The target is a 4'-phosphopantetheinyl transferase domain-containing protein from an unclassified Tessaracoccus.

Target sequence: MAVDVWWADLRSADVERAAELPAAERARLEELDASADRGRRLLGALLLQEALRTARGLPPGAAVELDRTCETCGGPHGRPRPSDGLGPFVSVSHSGLLVAVAASYQAAVGVDVQRTAAAGKTWDWVVAEARFKAGLPEGAGTVLQLDPPLAGYTAALTVAADEAQVVHHWPRA

Starting nanobody, numbered sequentially along the chain: QVQLVESGGGLVQAEGSLRLSCLVSGDVDFDDDMGWYRQAPGKQREFVARINDDGLIGYADSVRGRFTISKDNSKKTLYLQMGSLQPEDTAVYYCRLIDDGDYWGQGTQVTVSS

Folding the sequences together gives this model.
Amino acid sequence: MAVDVWWADLRSADVERAAELPAAERARLEELDASADRGRRLLGALLLQEALRTARGLPPGAAVELDRTCETCGGPHGRPRPSDGLGPFVSVSHSGLLVAVAASYQAAVGVDVQRTAAAGKTWDWVVAEARFKAGLPEGAGTVLQLDPPLAGYTAALTVAADEAQVVHHWPRA
Amino acid sequence: QVQLVESGGGLVQAEGSLRLSCLVSGDVDFDDDMGWYRQAPGKQREFVARINDDGLIGYADSVRGRFTISKDNSKKTLYLQMGSLQPEDTAVYYCRLIDDGDYWGQGTQVTVSS
């Protein structure tokens, strides 16, 4: 089966595009205290909407409402999923200059991207984080090493399936 | 000059409860990856619980259902509520925060008597 992965580079970011997000997603960005990571989270939300529009065949400017209810406590800090329950499964990761979104209709997915200079974020750590994002127990699922579009990054994709192949969607200039 | 300072450890009888706190100070993204780890005498440090940068919560199988991780962003404090403690939970408990750096606290001792 194929898993689609989208990439974005923060150096091409346009903060005025926040208006393209669903109102709830904009409001969640405004709740952030630290401005240092706000740009990365804005781009993550934008890239997630682009991935959802592409996966669902929606026109430009369409928005998909997201449910972020935590499975453990019911609070608003859970993994994102389309609120209508029609999929796809998604996962978002950002580190340094990169944002990645993974999507699949067929299986739960998790993606994790990290700068290779970050201490303690070894390949095993990156895989474990990706597996955690997919809701997979230790050792479960299929693990793929991704090739990020910038040097100096490590990235893993996990999939709740026996096999998977990646279809990359690289950033547009 | 990021600092993580654990507190709340101590001696407790089996089936007892403790709440650990980790106060974070310095110029760091408190919304990034945080967690609790522990190290028993003669053993390697092991994962206990985490909250990642998306707010997702995970636990080691050995503590699931007994321990609860949480945080208070206004106080920059990470918590670990430990219930149904057993002698096997005896360890030094460490707080960890990972953003661009990898930061550890000095640890707090938890001792569970049988």
């Amino acid at each position: 089966m194929a898993v689609d992965v989208w990439w974005a580079d923060l150096r091409s970011a346009d903060v005025e595009r926040a208006a393209e997000l669903p109102a709830a997603e904009r409001a969640r960005l405004e709740e952030l205290d630290a401005s240092a990571d706000r740009g990365r989270r804005l781009l993550g939300a934008l890239l997630l909407q682009e991935a959802l529009r592409t996966a669902r065949g929606l026109p430009p400017g369409a928005a998909v409402e997201l449910d972020r209810t935590c499975e453990t406590c019911g609070g608003p800090h859970g993994r994102p999923r389309p609120s209508d329950g029609l999929g796809p499964f998604v996962s978002v990761s950002h580190s340094g200059l990169l944002v990645a979104v993974a999507a699949s209709y067929q299986a739960a997915v998790g993606v994790d991207v990290q700068r290779t200079a970050a201490a303690g974020k070894t390949w095993d750590w990156v895989v474990a984080e990706a597996r955690f994002k997919a809701g997979l127990p230790e050792g479960a699922g299929t693990v793929l090493q991704l090739d990020p579009p910038l040097a100096g990054y490590t990235a893993a994709l996990t999939v709740a399936a026996d096999e998977a192949q990646v279809v990359h969607h690289w950033p547009r200039a | 000059q990021v600092q993580l300072v654990e507190s709340g450890g101590g001696l407790v009888q089996a089936e007892g409860s403790l709440r650990l706190s980790c106060l974070v100070s310095g110029d760091v993204d408190f919304d990034d990856d945080m967690g609790w780890y522990r190290q028993a005498p003669g053993k390697q440090r092991e994962f206990v619980a985490r909250i990642n940068d998306d707010g997702l919560i995970g636990y080691a199988d050995s503590v699931r259902g007994r321990f609860t991780i949480s945080k208070d962003n206004s106080k920059k404090t990470l918590y670990l509520q430990m219930g149904s403690l057993q002698p096997e939970d005896t360890a030094v408990y460490y707080c960890r925060l990972i953003d661009d750096g990898d930061y550890w606290g000095q640890g707090t001792q938890v001792t569970v008597s049988s």

All structures and binding outcomes here come from predictions of the complex, not from measurements.

## Candidate 1: D54W

D54W, in CDR2, underperforms the starting design in silico. The binder's Asp54 only grazes target His77, Gly78, Val92 and Lys133, and with tryptophan there the nanobody cannot be placed reliably. The large ring may be hard to accommodate, but such light contacts do not establish a cause.

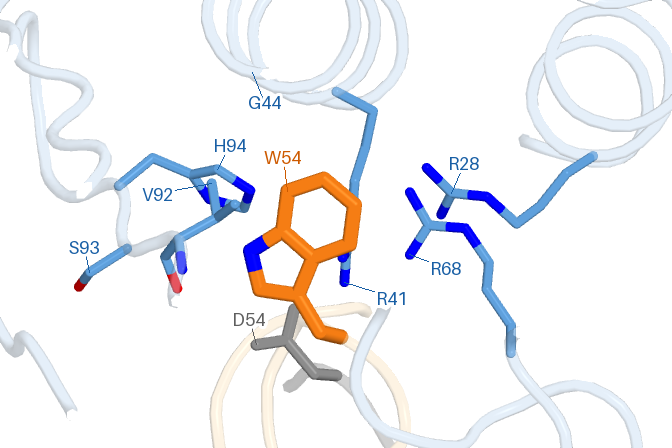
D54W, with the old side chain in gray, the new one in orange and target residues including Arg28, Arg68 and Val92 in blue. Only one of the repeated predictions is pictured each time, with dashes for its possible hydrogen bonds; the discussion ignores those that don't recur across predictions.

## Candidate 2: D29F

D29F, in CDR1, outperforms the starting design and becomes the current lead. Binder Asp29 sits near target Asp37, another negative charge, whereas the phenylalanine rests against target Leu10, Ala36, Asp37 and Arg40. The backbones of binder Phe30 and Asp31 also gain hydrogen bonds to Asp37. Trading repulsion for packing probably lets the loop settle against this helix.

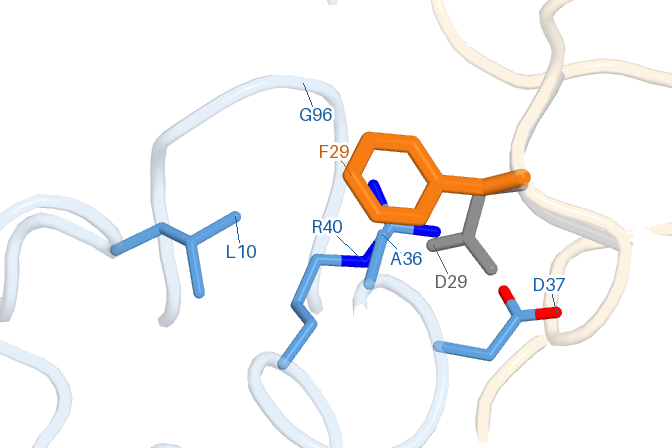
D29F among target Leu10, Ala36, Asp37 and Arg40, with the old binder superimposed on the new pose.

## Candidate 3: D31G

With D31G in CDR1, the design underperforms the current lead. Binder Asp31 forms a salt bridge with target Arg41, touches Leu32 and Asp37, and hydrogen-bonds through its backbone to Asp37 and Arg40. Glycine holds no lasting contact, and binder Phe30 loses its bond to Asp37. CDR2 contacts also shift, apparently without making up for the loosened CDR1.

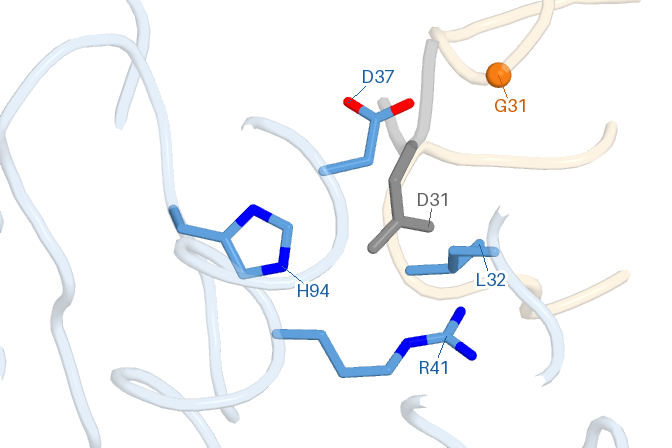
D31G beside target Leu32, Asp37, Arg41 and His94.

## Candidate 4: D53T and R96I

Pairing D53T in CDR2 with R96I in CDR3 underperforms by a wide margin. Binder Asp53 hydrogen-bonds to target Ser93 and His94 and pairs with Lys133, while binder Arg96 lies against target Trp125. The variant has no dependable pose. Losing either set of contacts could be responsible.

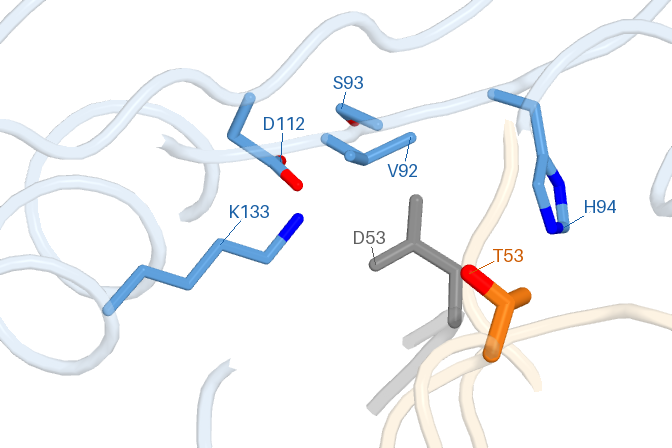
D53T near target Ser93, His94, Asp112 and Lys133, with the variant superimposed on the earlier pose.

## Candidate 5: F30D

The CDR1 substitution F30D underperforms heavily in silico. Binder Phe30 bonds to target Asp37 through its backbone, which aspartate could also do in principle, yet the binding mode becomes uncertain. The ring may support the loop's shape, and an added acid may be repelled by Asp37.

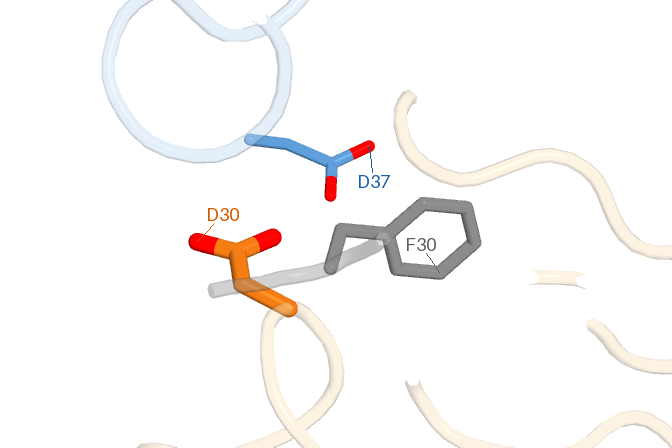
F30D next to target Asp37.

## Candidate 6: G58S and R96V

Together, G58S in CDR2 and R96V in CDR3 greatly underperform the current lead. Binder Gly58 just brushes target Phe132, and binder Arg96 contacts target Trp125; the variant yields no trustworthy placement. Both candidates that replace Arg96 fare badly, which suggests that it matters, though neither isolates it.

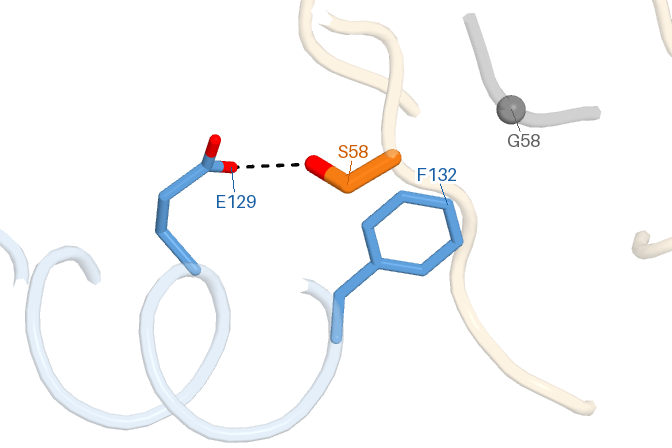
G58S near target Glu129 and Phe132.

## Candidate 7: N52D and I98V

N52D in CDR2 with I98V in CDR3 outperforms the current lead, and both substitutions carry forward. Binder Asp52 keeps the asparagine's contact with target Lys133 and adds Phe132. Binder Val98 stays on target Trp125 and touches Lys121 in place of Gln114.

Nearby, binder Asp54 gains a salt bridge and a backbone hydrogen bond to target Arg28, and binder Ile57 bonds backbone to backbone with target His77. An acid beside a lysine is plausibly favorable, but the gain cannot be assigned to either substitution alone.

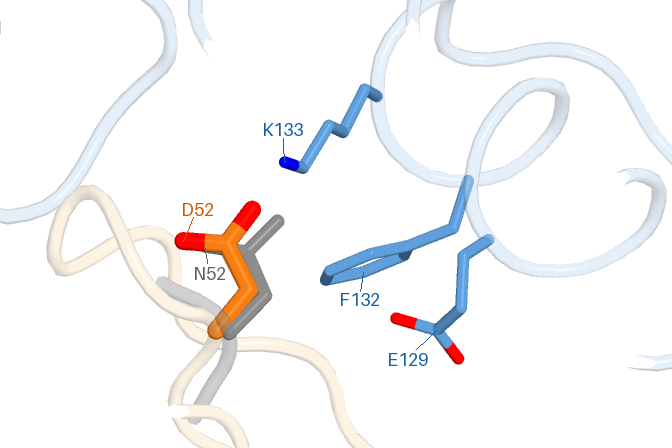
N52D with target Glu129, Phe132 and Lys133.

## Candidate 8: D31N

D31N, in CDR1, underperforms by a large margin. Asparagine still touches target Leu32 and Asp37 but loses the salt bridge to Arg41 and the backbone bonds to Asp37, Arg40 and His94. Binder Phe30 also lets go of Asp37. Since a similarly sized amide cannot stand in, the charge likely anchors this loop, consistent with the glycine result.

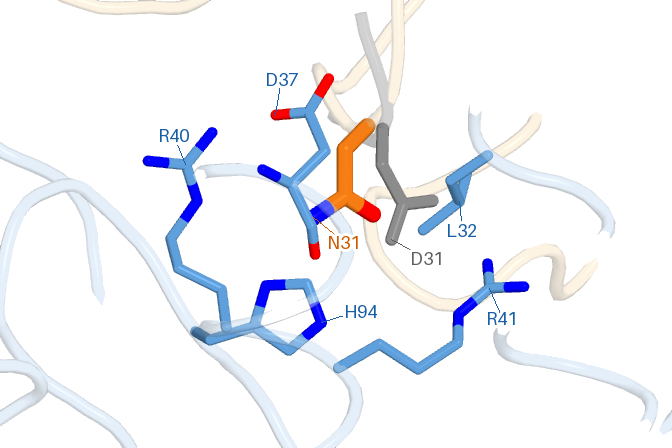
D31N among target Leu32, Asp37, Arg40, Arg41 and His94.

## Candidate 9: R50E and D53E

The CDR2 pair R50E and D53E underperforms severely. In the current lead, binder Arg50 forms a salt bridge with target Glu129 and leans on Phe132, while binder Asp53 engages target Ser93, His94 and Lys133. No reliable complex emerges for the variant. The reversed charge could repel Glu129, and the longer acid could disturb the hydrogen bonds, but their effects are not separable.

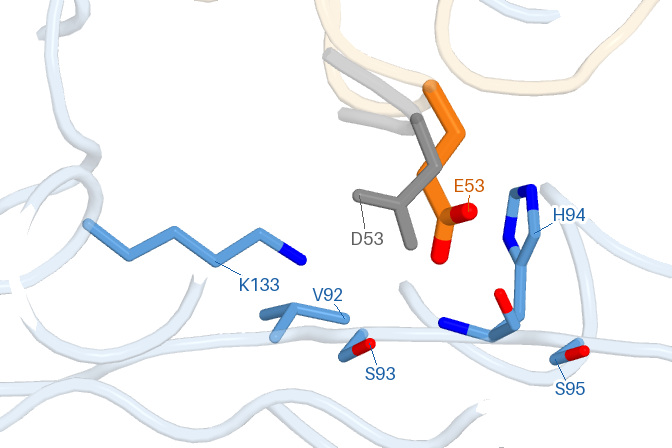
D53E near target Ser93, His94 and Lys133, with the variant overlaid on the earlier pose.

## Candidate 10: D32E and G101I

Combining D32E in CDR1 with G101I in CDR3 underperforms in silico. Either acid at binder position 32 pairs with target Arg40, and binder position 101 merely trades a faint contact with target Lys121 for one with Ala117. The contacts do not explain the decline.

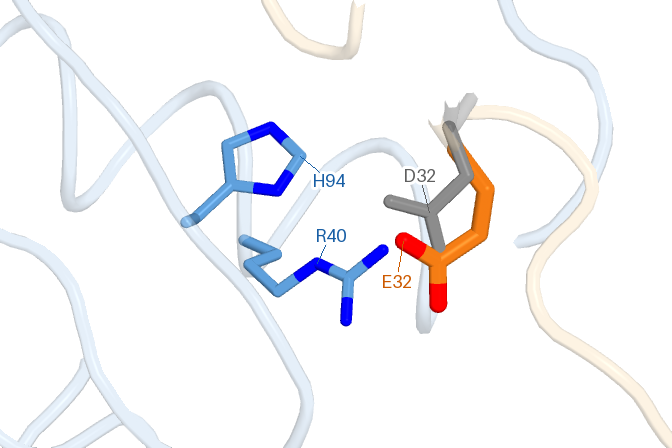
D32E beside target Arg40 and His94.

## Candidate 11: I57N

I57N, in CDR2, roughly matches the current lead and is not retained. Asparagine preserves the packing and backbone bond with target His77 and adds a side-chain hydrogen bond to it. That extra bond brings no evident predicted benefit, perhaps because it replaces one with water.

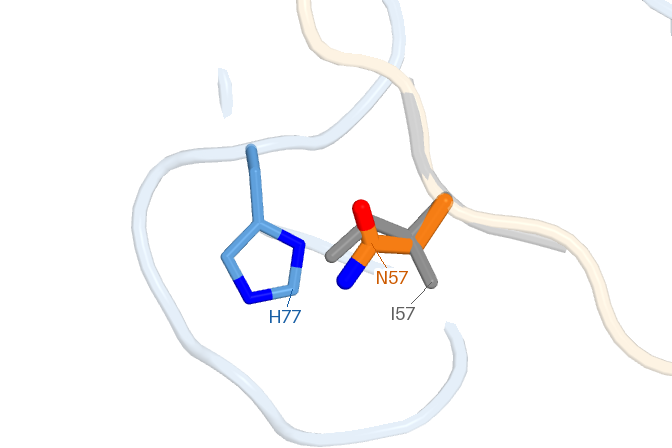
I57N next to target His77.

## Candidate 12: D54N and V98F

With D54N in CDR2 and V98F in CDR3, the design underperforms. Binder Asn54 keeps the backbone bond to target Arg28 and reaches the backbone of Val92, but gives up the salt bridges to Arg28 and Arg68. Binder Phe98 contacts target Gln114, Thr122 and Trp125, while binder Asp31 loses its backbone bonds. Lost charge pairing, added bulk or both may be responsible.

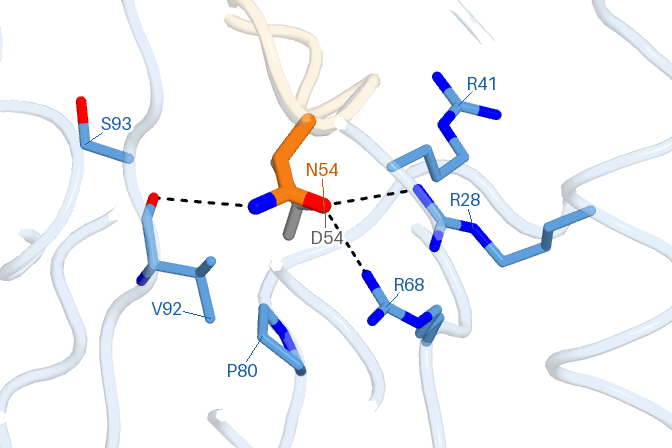
D54N among target residues including Arg28, Arg68 and Val92.

## Candidate 13: D52E and I57L

D52E and I57L, both in CDR2, strongly underperform the current lead. Binder Glu52 still touches target Phe132 and Lys133, but its longer side chain brings negative charge near Asp112 and Glu129. Binder Leu57 stays against target His77 without the backbone bond. Either change could account for the drop.

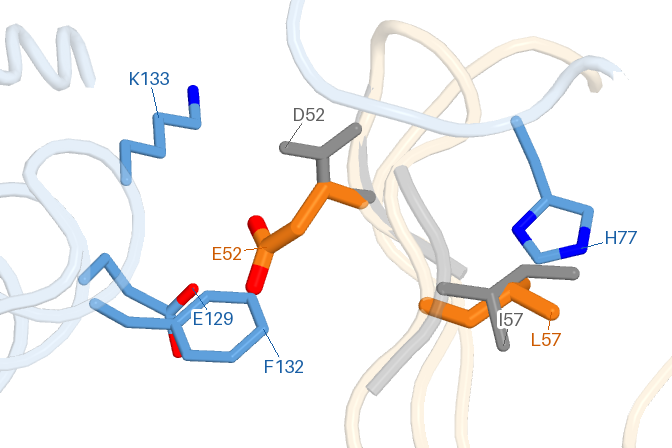
D52E and I57L with target His77, Glu129, Phe132 and Lys133.

## Candidate 14: I57K

The CDR2 substitution I57K underperforms by a wide margin. Lysine touches target His77 but loses the backbone bond, and binder Phe30 and Asp31 lose theirs to target Asp37 and His94, respectively. A new salt bridge from binder Asp99 to target Arg115 does not compensate. Across the variants at position 57, keeping the His77 backbone bond seems more important than hydrophobicity.

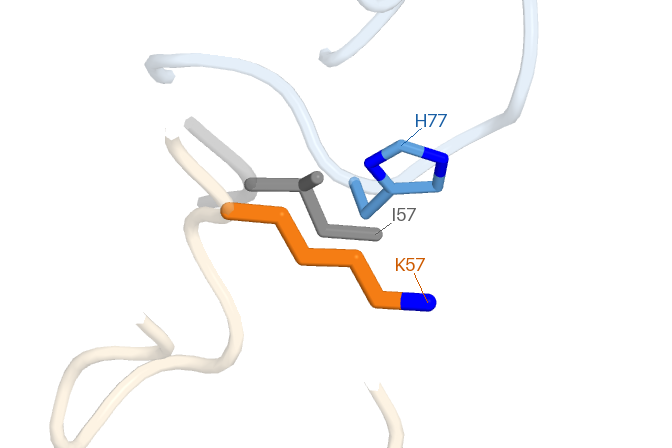
I57K beside target His77.

## Candidate 15: F30H

F30H, in CDR1, underperforms sharply in silico. Histidine touches target Asp37, but the backbone bond disappears and binder Phe29 lifts off target Ala36, Asp37 and Arg40. Binder Asp33 gains a hydrogen bond to target Trp125, to little avail. As with F30D, the result suggests that phenylalanine holds CDR1 in shape.

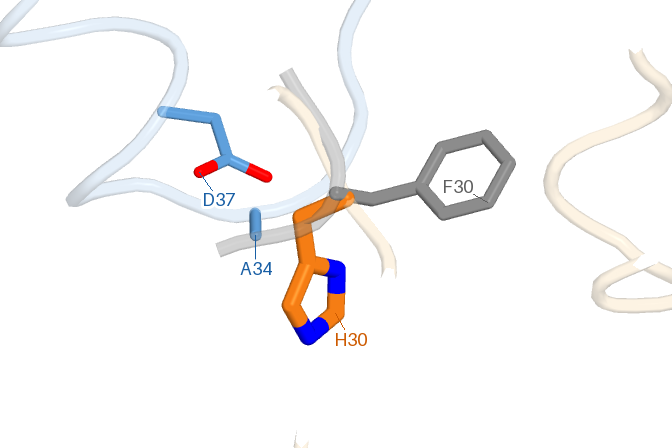
F30H near target Ala34 and Asp37.

## Candidate 16: F29Y and D33Y

The CDR1 pair F29Y and D33Y outperforms the current lead, and both are kept. Binder Tyr29 retains contact with target Ala36 and Arg40, though not Asp37. Binder Asp33 touches target Trp125 but lies near the acidic Asp112 and Glu129; tyrosine removes that charge and rests against both Trp125 and Glu129. Relieved repulsion may outweigh the backbone bonds lost at binder Asp31 and Asp53, although neither substitution is tested alone.

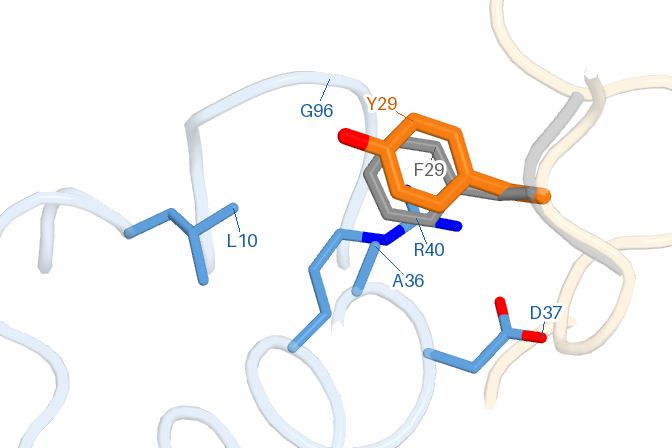
F29Y among target Leu10, Ala36, Asp37 and Arg40.

## Candidate 17: D54Y and G55E

D54Y with G55E, both in CDR2, underperforms the current lead. Binder Tyr54 exchanges the salt bridges to target Arg28 and Arg68 for packing on Arg41 and the Val92 to His94 stretch, plus hydrogen bonds to His94 and the Arg40 backbone. Binder Glu55, replacing a scarcely engaged glycine, pairs with target Arg28 and Arg41 but approaches Glu31. That repulsion, lost glycine flexibility or the missing aspartate may offset the new contacts.

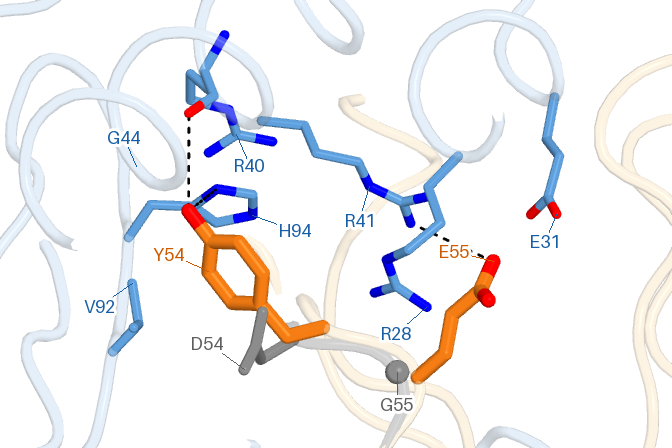
D54Y and G55E with target residues including Arg28, Glu31, Arg41 and His94.

## The final design and what the target favors

Candidate 16 is the best overall, carrying D29Y, D33Y, N52D and I98V relative to the start. It far outperforms the starting design in silico, with moderate confidence in its predicted interface.

Final sequence: QVQLVESGGGLVQAEGSLRLSCLVSGDVYFDDYMGWYRQAPGKQREFVARIDDDGLIGYADSVRGRFTISKDNSKKTLYLQMGSLQPEDTAVYYCRLVDDGDYWGQGTQVTVSS

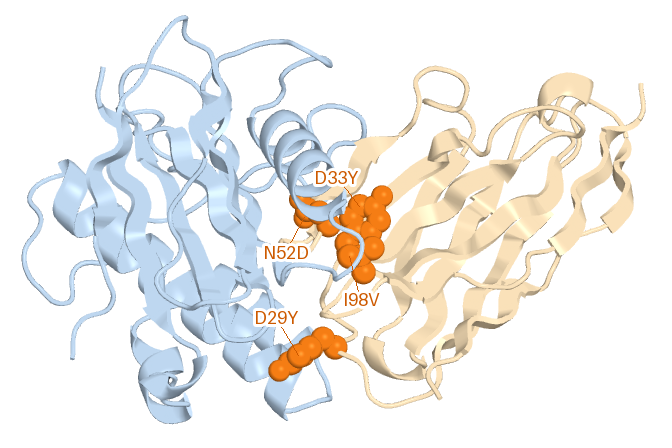
The final complex, with the target in pale blue, the binder in pale orange and side chains that differ from the start as orange spheres.

The predictions favor a binder that matches the target's local charges. In CDR1, that means an aromatic ring at 29 against target Ala36 and Arg40, phenylalanine at 30, and aspartates at 31 and 32 for Arg41 and Arg40. In CDR2, position 57 should keep its backbone bond to target His77, as isoleucine and asparagine do.

Paired substitutions give less certain support for tyrosine at 33, arginine at 50 opposite target Glu129, short acids at 52 and 53 near target Lys133, and aspartate at 54 for target Arg28 and Arg68. The same goes for binder Arg96 and a compact side chain at 98, both on target Trp125.

The predictions disfavor acids at 29 or 30 beside target Asp37, removing the charge at 31, large rings at 54, and substitutions that add contacts while breaking the backbone bonds to target Asp37 or His77.